Interviewer: The target is DNA primase from Nitrosopumilales, possibly just one domain, with this sequence: MEELTPQRVADILKDATKDIKQQTTEPKKVSEVDKQLADATSKVYNDLNETLEAVGLDSNNEQLFKVPISELVDKLSTQTGIKYLILDGIITQRLLDGANQSGIEYIVGHRIANVSNSDGVILKTFTELGIT

The starting design is a 73-residue minibinder: SKKNADAVNKIAQAMVKYGFGPEAVAKFAQMVKETKKDDITEKKVKRAEKALDVAKKLKLTPDEAVDQLDLVL

The predicted pose of the binder on its target:
């Protein structure tokens, strides 16, 4: 085991403090995308929460479908034009593999399980977007 | 409480009904203790049973199924 020196501890604490302070200095482009995702998500969240359903939105934020999560992988195999996938459930690797085939850019859920490969799909939780 | 213990037992029995094994049940019991789920109502039991049906249909792992149960309880 590597021994933690005072300098190494100080470096770890400095990096953690710096990251907290700099969260507000991220590029506007990234912040604007997060705002758009949060806006789209918050509009469907109240009707979606506690339903075990998923909603697909197109590039105009219009709803393409709302289906039970248990049917979601089959739905993704036939639906085109999905930009956002928002679900009242857990984001898993199996779901992500199906979503990647559909060209989905964003998936929002309650939790992200052990996903090893997102294939360029952006994953967020409702908590990360400030939605409770 | 006896009411909460009965609810936990109902959910554990439902896990077995849906084909989850001892590992998943043990992880569920540990989650209930760690997150201090001490007011599991009958409404929550019914939601947990629905969530287990989803977990079976999606072939969730023991860890994923327990995560799903934590969300609804």
């Amino acid at each position: 085991m590597e021994e933690l020196t005072p300098q190494r501890v100080a470096d770890i604490l400095k990096d953690a403090t710096k990251d907290i302070k700099q969260q507000t200095t991220e590029p506007k482009k990234v912040s604007e995308v997060d705002k758009q995702l949060a806006d789209a998500t918050s509009k469907v969240y109240n009707d979606l929460n506690e339903t075990l359903e998923a909603v697909g939105l197109d590039s105009n934020n219009e709803q393409l479908f709302k289906v039970p999560i248990s049917e979601l992988v089959d739905k993704l195999s036939t639906q085109t034009g999905i930009k956002y996938l928002i679900l009242d459930g857990i984001i898993t690797q199996r779901l992500l593999d199906g979503a990647n085939q559909s060209g989905i850019e964003y998936i929002v859920g309650h939790r992200i399980a052990n996903v090893s490969n997102s294939d360029g799909v952006i994953l967020k939780t409702f908590t990360e977007l400030g939605i409770t | 409480s006896k009411k909460n213990a009965d609810a936990v037992n109902k959910i554990a029995q439902a896990m077995v009904k849906y084909g989850f094994g001892p590992e998943a049940v043990a992880k569920f019991a540990q989650m209930v203790k760690e997150t201090k789920k001490d007011d599991i109502t009958e409404k929550k039991v019914k939601r947990a049973e629905k969530a287990l049906d989803v977990a079976k249909k999606l072939k969730l792992t023991p860890d994923e199924a327990v995560d799903q149960l934590d969300l609804v309880l």

How does it sit?

Designer: On the binder's third helix, Lys50 rests against target Leu52, Val54 against Ile69, Lys57 against Ser70, and Leu58 against Ile69 and Ser70. Leu58 and Lys59 make backbone hydrogen bonds to target Arg94. The fourth helix meets target loops around Ile90 and Arg111. All structures and outcomes here are computed, not measured, with each effect inferred by comparing modelled interfaces.

Interviewer: Take p.Lys50Ala/p.Val54Phe, changing the residues against target Leu52 and Ile69. Hypothetically, would binding be worse or better?

Designer: Worse, by prediction. Ala50 only grazes Leu52, Phe54 meets Leu52 and Ser70 instead of Ile69, and binder Lys59 loses its hydrogen bond. The ring may fit poorly, or alanine may cover too little.

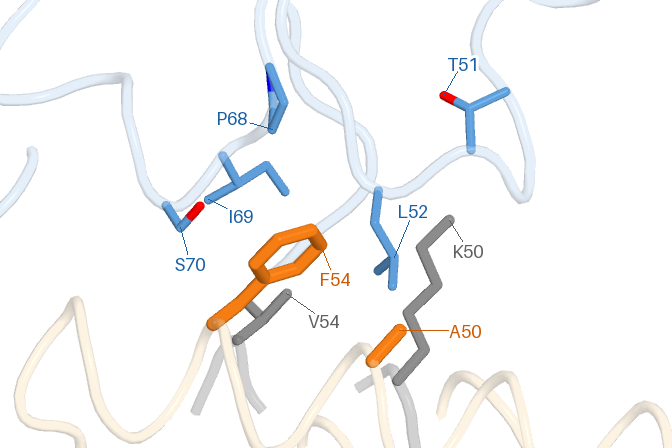
Substitutions p.Lys50Ala/p.Val54Phe near target Leu52, Ile69 and Ser70, with old side chains gray, new ones orange and target residues blue. Each close-up shows one of several predicted models, with close polar atoms joined by dashes; only those that persist from model to model count as bonds in the text.

Interviewer: In p.Val54Ile/p.Asp67Ala/p.Gln68Phe, Val54 touches target Ile69, Asp67 forms a salt bridge with Arg111, and Gln68 brushes Leu52, Gly89 and Ile90. Is predicted binding diminished?

Designer: Yes, diminished. The mutant has no reliable placement. Alanine may give up the bridge while offering little in return, but no substitution is isolated.

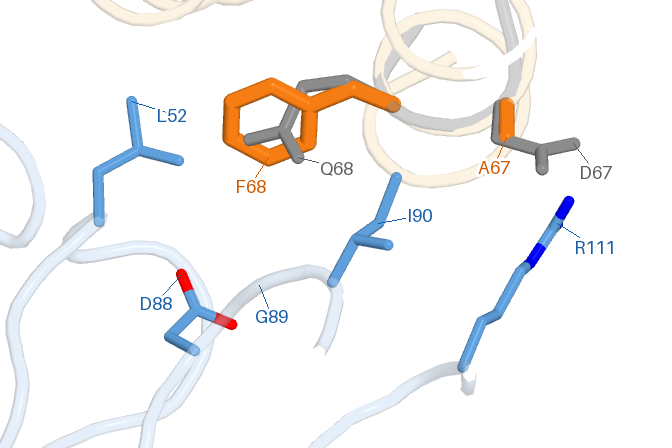
Substitutions p.Asp67Ala/p.Gln68Phe overlaid on the earlier pose, near target Leu52, Ile90 and Arg111.

Interviewer: Val54 meets target Ile69, and Leu71 lies against Gly89, Ile90, His110 and Arg111. Does p.Val54His/p.Leu71Glu improve predicted binding?

Designer: No, it binds worse in the model, and its position is uncertain. Both nonpolar contacts turn polar, and pulling such groups away from water is probably costly.

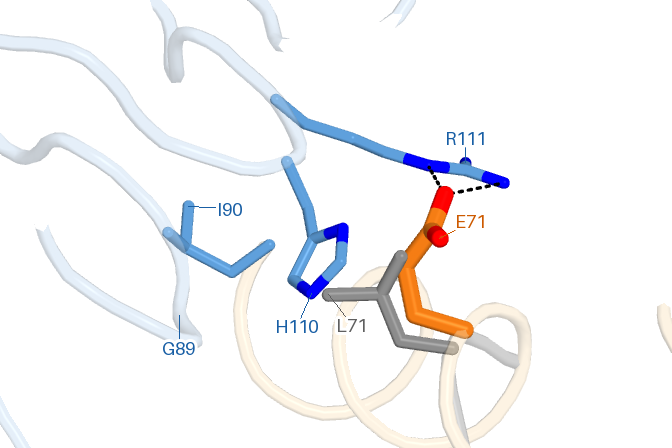
Substitution p.Leu71Glu beside target Gly89, Ile90, His110 and Arg111.

Interviewer: In p.Ala26Glu/p.Arg47Asn/p.Val54Lys, Ala26 has no lasting target contact, Arg47 skims Glu50, and Val54 touches Ile69. Would binding be worse or better?

Designer: Far worse, as modelled, with no dependable pose. Lysine's charge beside hydrophobic Ile69 is one plausible cause.

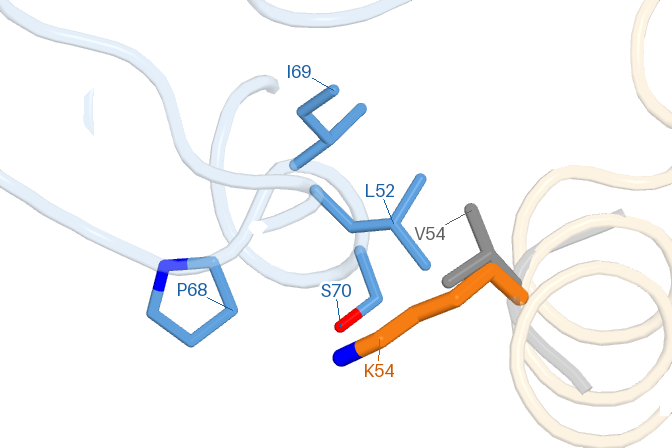
Substitution p.Val54Lys overlaid on the earlier pose, near target Leu52 and Ile69.

Interviewer: Ala51 grazes target Leu52, and Lys59 has its backbone bond to Arg94. Is predicted binding diminished in p.Ala51Leu/p.Lys59Gln?

Designer: Yes, and the placement is unclear. A backbone bond needn't depend on the side chain, so crowding by Leu51 is my tentative guess.

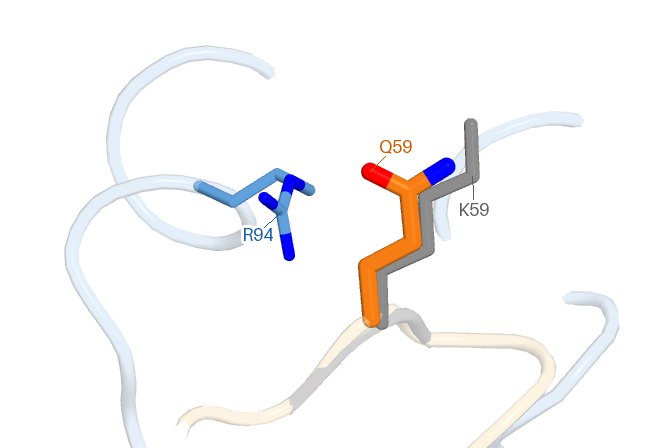
Substitution p.Lys59Gln overlaid on the earlier pose, near target Arg94.

Interviewer: Glu64 touches target Thr92, while Asp70 lies against Arg111 and pairs with its charge. Does p.Glu64Asp/p.Asp70Gly help?

Designer: No, predicted binding is much weaker, with no settled pose. Aspartate shortens the reach, while glycine removes a salt bridge and may loosen the helix.

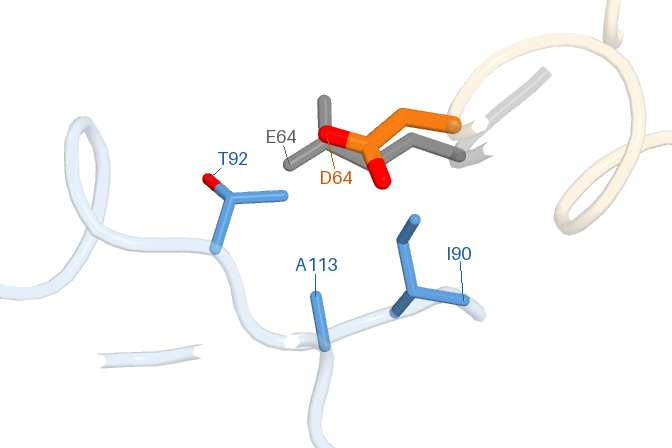
Substitution p.Glu64Asp near target Ile90, Thr92 and Ala113.

Interviewer: Consider p.Ala51Leu/p.Glu64Asp/p.Leu71Asn, at residues grazing target Leu52, touching Thr92 and covering the Gly89 and His110 loops, respectively. Worse or better?

Designer: Far worse, by prediction, and not reliably docked. Asparagine probably replaces leucine's packing poorly, though both other substitutions also appear in earlier losses.

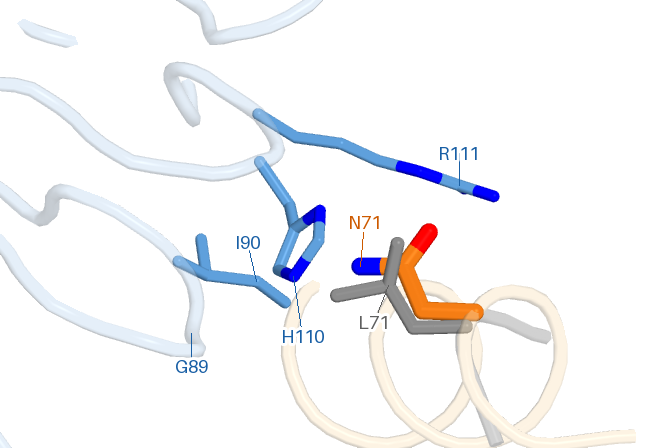
Substitution p.Leu71Asn overlaid on the earlier pose, near target Gly89, His110 and Arg111.

Interviewer: Arg47 skims target Glu50, Lys50 rests on Leu52, and Leu71 covers those same loops. Is binding diminished in p.Arg47Ala/p.Lys50Met/p.Leu71His?

Designer: Yes, sharply in the model, which finds no convincing arrangement. Histidine's polar ring may not suit leucine's spot, but the blame could be shared.

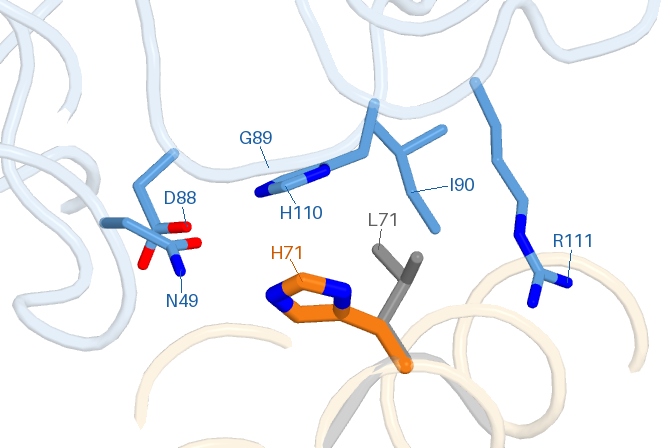
Substitution p.Leu71His overlaid on the earlier pose, near target Gly89, His110 and Arg111.

Interviewer: Does p.Arg47Lys/p.Leu71Gln, again at the light Glu50 contact and the loop contact, improve binding?

Designer: No, it is predicted to bind worse, with a doubtful pose. Lysine preserves the charge at 47, so I suspect the polar replacement of Leu71.

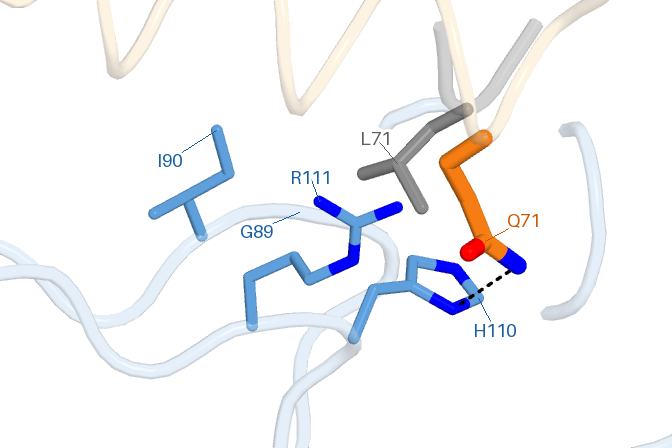
Substitution p.Leu71Gln beside target Gly89, Ile90, His110 and Arg111.

Interviewer: Lys59 bonds through the backbone to target Arg94, and Asp67 pairs with Arg111. Would p.Lys59Gln/p.Asp67Leu make binding worse or better?

Designer: Better, by prediction, so this mutant replaces the starting design as the current lead. Gln59 keeps the backbone bond, and Leu67 nestles against target Ile90, Arg111 and Ala113. The pose shifts, and binder Asp70 stops packing against Arg111. Hydrophobic contact at 67 seems to outweigh the lost bridge, though Gln59 may contribute.

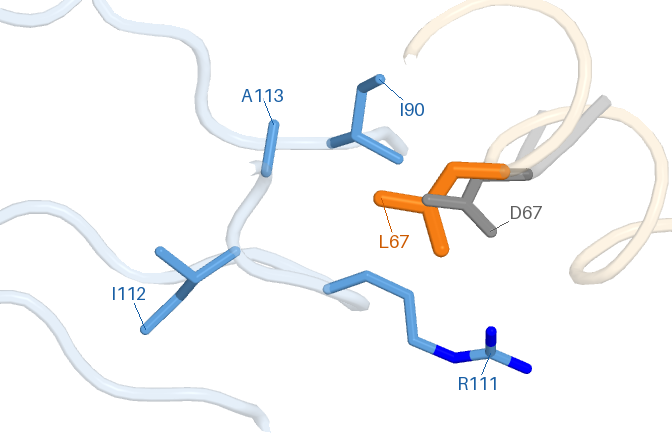
Substitution p.Asp67Leu among target Ile90, Arg111 and Ala113.

Interviewer: In the current lead, Lys3 has no lasting target contact, Val54 just brushes Leu52, and Gln68 just brushes Ile90. Is binding diminished in p.Lys3Pro/p.Val54Ile/p.Gln68Phe?

Designer: No, predicted binding is greatly enhanced, and this becomes the current lead. Ile54 packs against target Leu52, Ile69 and Ser70, and Phe68 against Leu52, Ile69 and Ile90, apparently filling one hydrophobic patch together. Pro3 makes no steady contact, and binder Glu64 loses a contact with Ile90. The same Ile54 and Phe68 appear in the losing Ala67 mutant, so their value may depend on Leu67.

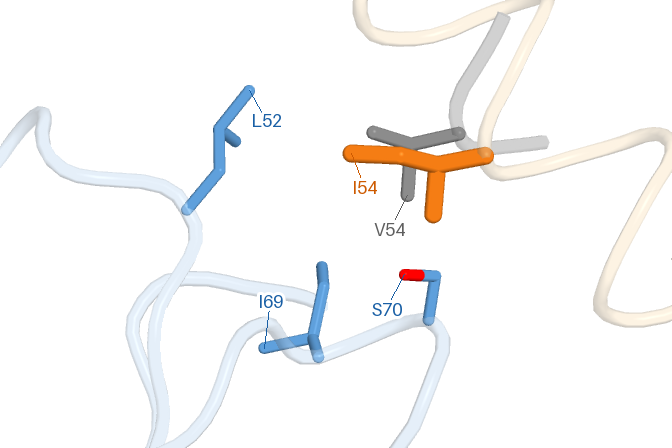
Substitution p.Val54Ile against target Leu52, Ile69 and Ser70.

Interviewer: Arg47 now hydrogen-bonds to target Glu50's backbone, lies against Glu50 and Leu52, and forms a salt bridge with Asp88. Leu67 touches Ile90, Arg111 and Ala113. Does p.Arg47Glu/p.Leu67Ile help?

Designer: No, modelled binding is far worse, without a credible pose. Glutamate would face target acids and probably be repelled, which leaves isoleucine's own effect unknown.

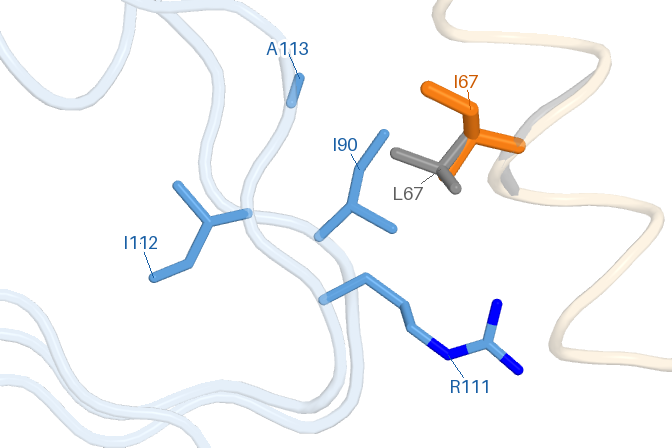
Substitution p.Leu67Ile overlaid on the earlier pose, near target Ile90, Arg111 and Ala113.

Interviewer: Leu58 touches target Ser70 and has a backbone bond to Arg94, while Asp70 pairs with Arg111. Would p.Leu58Tyr/p.Asp70Gln be worse or better?

Designer: Much worse, by prediction, and the docking is uncertain. Tyrosine may be too bulky, and neutral glutamine cannot keep the salt bridge.

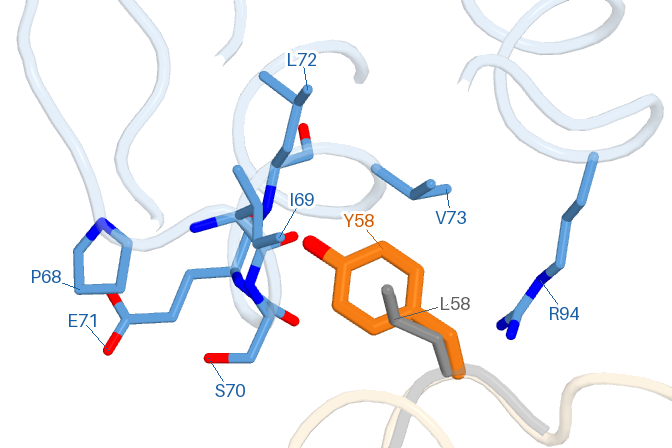
Substitution p.Leu58Tyr overlaid on the earlier pose, near target Ile69, Ser70 and Arg94.

Interviewer: Lys50 rests on target Leu52, and Leu71 on Gly89, His110 and Arg111. Is binding diminished in p.Lys50Phe/p.Leu71Ile?

Designer: No, it is predicted to stay about the same, so the current lead stands. Both new residues keep those partners, and binder Glu64 regains Ile90. Nonpolar packing apparently survives: a ring can stand in for lysine's carbon chain, and isoleucine resembles leucine.

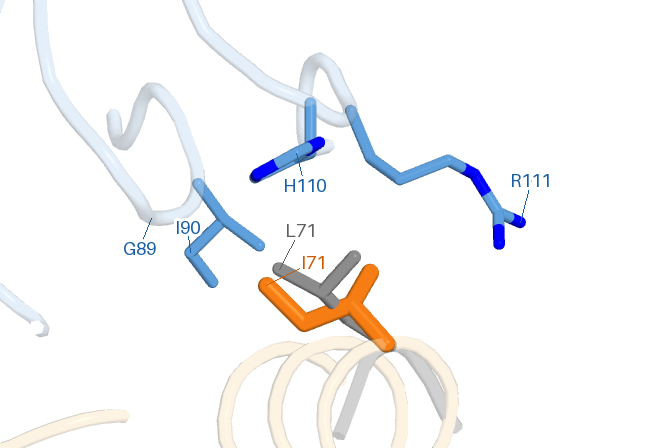
Substitution p.Leu71Ile beside target Gly89, His110 and Arg111.

Interviewer: Leu67 touches target Ile90 and Ala113, Leu71 touches Gly89 and His110, and both meet Arg111. Does p.Leu67Arg/p.Leu71Phe improve binding?

Designer: No, predicted binding falls steeply, and no trustworthy pose emerges. Arg67 would put positive charge beside target Arg111, and Phe71 may be oversized.

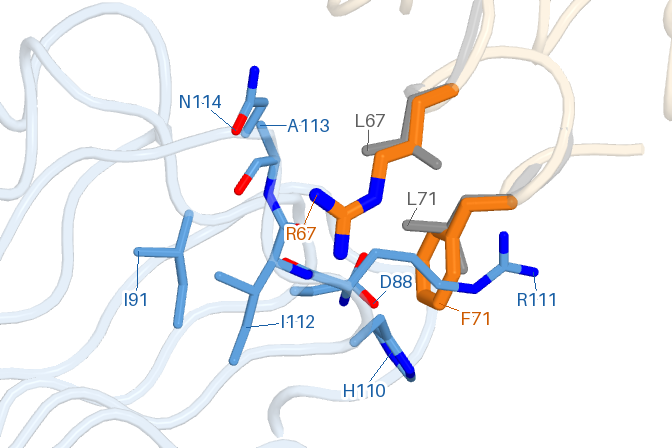
Substitutions p.Leu67Arg/p.Leu71Phe overlaid on the earlier pose, near target His110, Arg111 and Ala113.

Interviewer: Arg47 engages target Glu50, Leu52 and Asp88, while Leu58 meets Ser70 and Arg94. Would p.Arg47Asn/p.Leu58Lys be worse or better?

Designer: Far worse in the model, with no clear placement. Asparagine is short and cannot form the Asp88 salt bridge, and lysine may be unwelcome near Arg94.

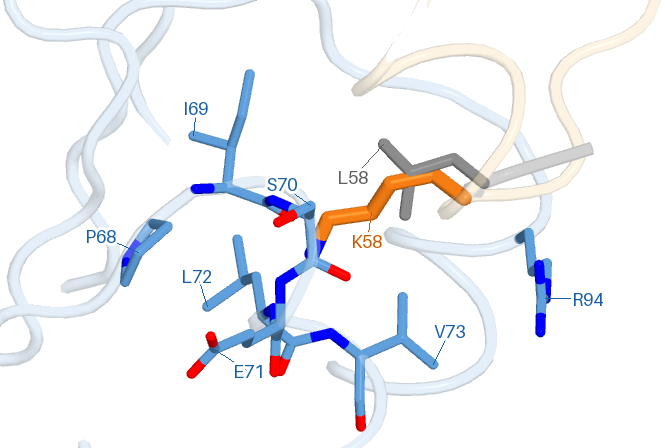
Substitution p.Leu58Lys overlaid on the earlier pose, near target Ser70 and Arg94.

Interviewer: Arg47 has those same partners, and Phe68 covers target Leu52, Ile69 and Ile90. Is binding diminished in p.Arg47Ala/p.Phe68Arg?

Designer: Yes, heavily by prediction, and the pose is unreliable. The mutant probably suffers both from losing Arg47's bonds and from putting charge on the hydrophobic patch.

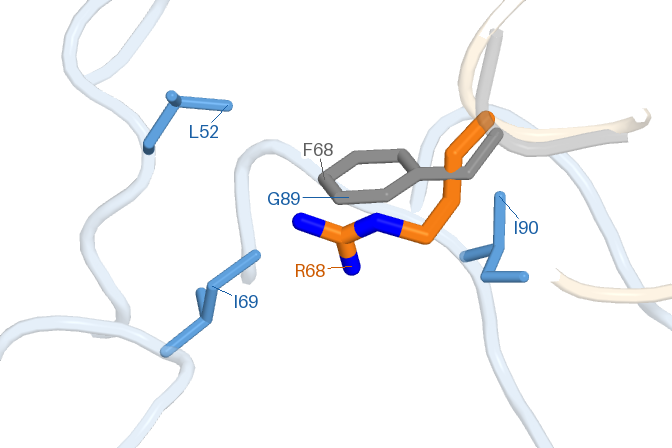
Substitution p.Phe68Arg overlaid on the earlier pose, near target Leu52, Ile69 and Ile90.

Interviewer: Does p.Leu67Glu/p.Leu71Lys, replacing the leucines that flank target Arg111, improve binding?

Designer: No, it is expected to bind far worse, with no secure pose. Glutamate could pair with Arg111 but would likely sacrifice leucine's packing, while lysine brings a like charge close.

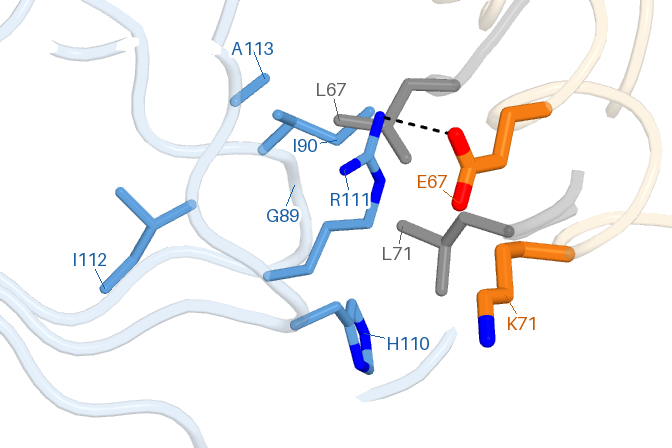
Substitutions p.Leu67Glu/p.Leu71Lys near target Ile90, His110, Arg111 and Ala113.

Interviewer: Which design comes out best overall?

Designer: The one carrying p.Lys3Pro/p.Val54Ile/p.Lys59Gln/p.Asp67Leu/p.Gln68Phe. It has a confidently modelled interface and far better predicted binding than the start. Its sequence is: SKPNADAVNKIAQAMVKYGFGPEAVAKFAQMVKETKKDDITEKKVKRAEKALDIAKKLQLTPDEAVLFLDLVL

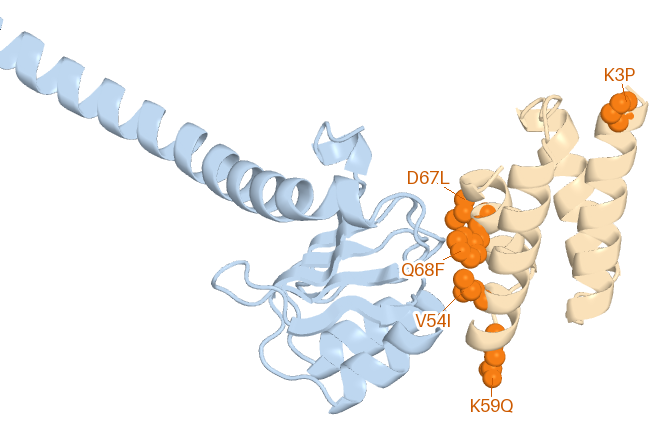
The whole final complex, with target pale blue, binder pale orange and side chains that differ from the start as orange spheres.

Interviewer: So what does this target want from a binder?

Designer: The predictions favor a hydrophobic center with matched charges around it. Binder Ile54 and Phe68 cover the patch formed by target Leu52, Ile69 and Ile90. Leu67 packs against Ile90, Arg111 and Ala113, while leucine or isoleucine at 71 meets Gly89, His110 and Arg111. Around these, binder Arg47 pairs with target Asp88 and bonds to Glu50's backbone, and binder Asp70 pairs with Arg111.

In support, binder Lys57 and Leu58 lie against target Ser70, Leu58 keeps a backbone bond to Arg94, and Glu64 touches Thr92. Position 50 appears to accept lysine or phenylalanine against Leu52.

The predictions argue against polar or charged replacements at 54, 67, 68 and 71, bulky rings at 54, 58 and 71, and losing the charge at 47 or 70. Since every mutant combines substitutions, each preference for a single position remains an inference.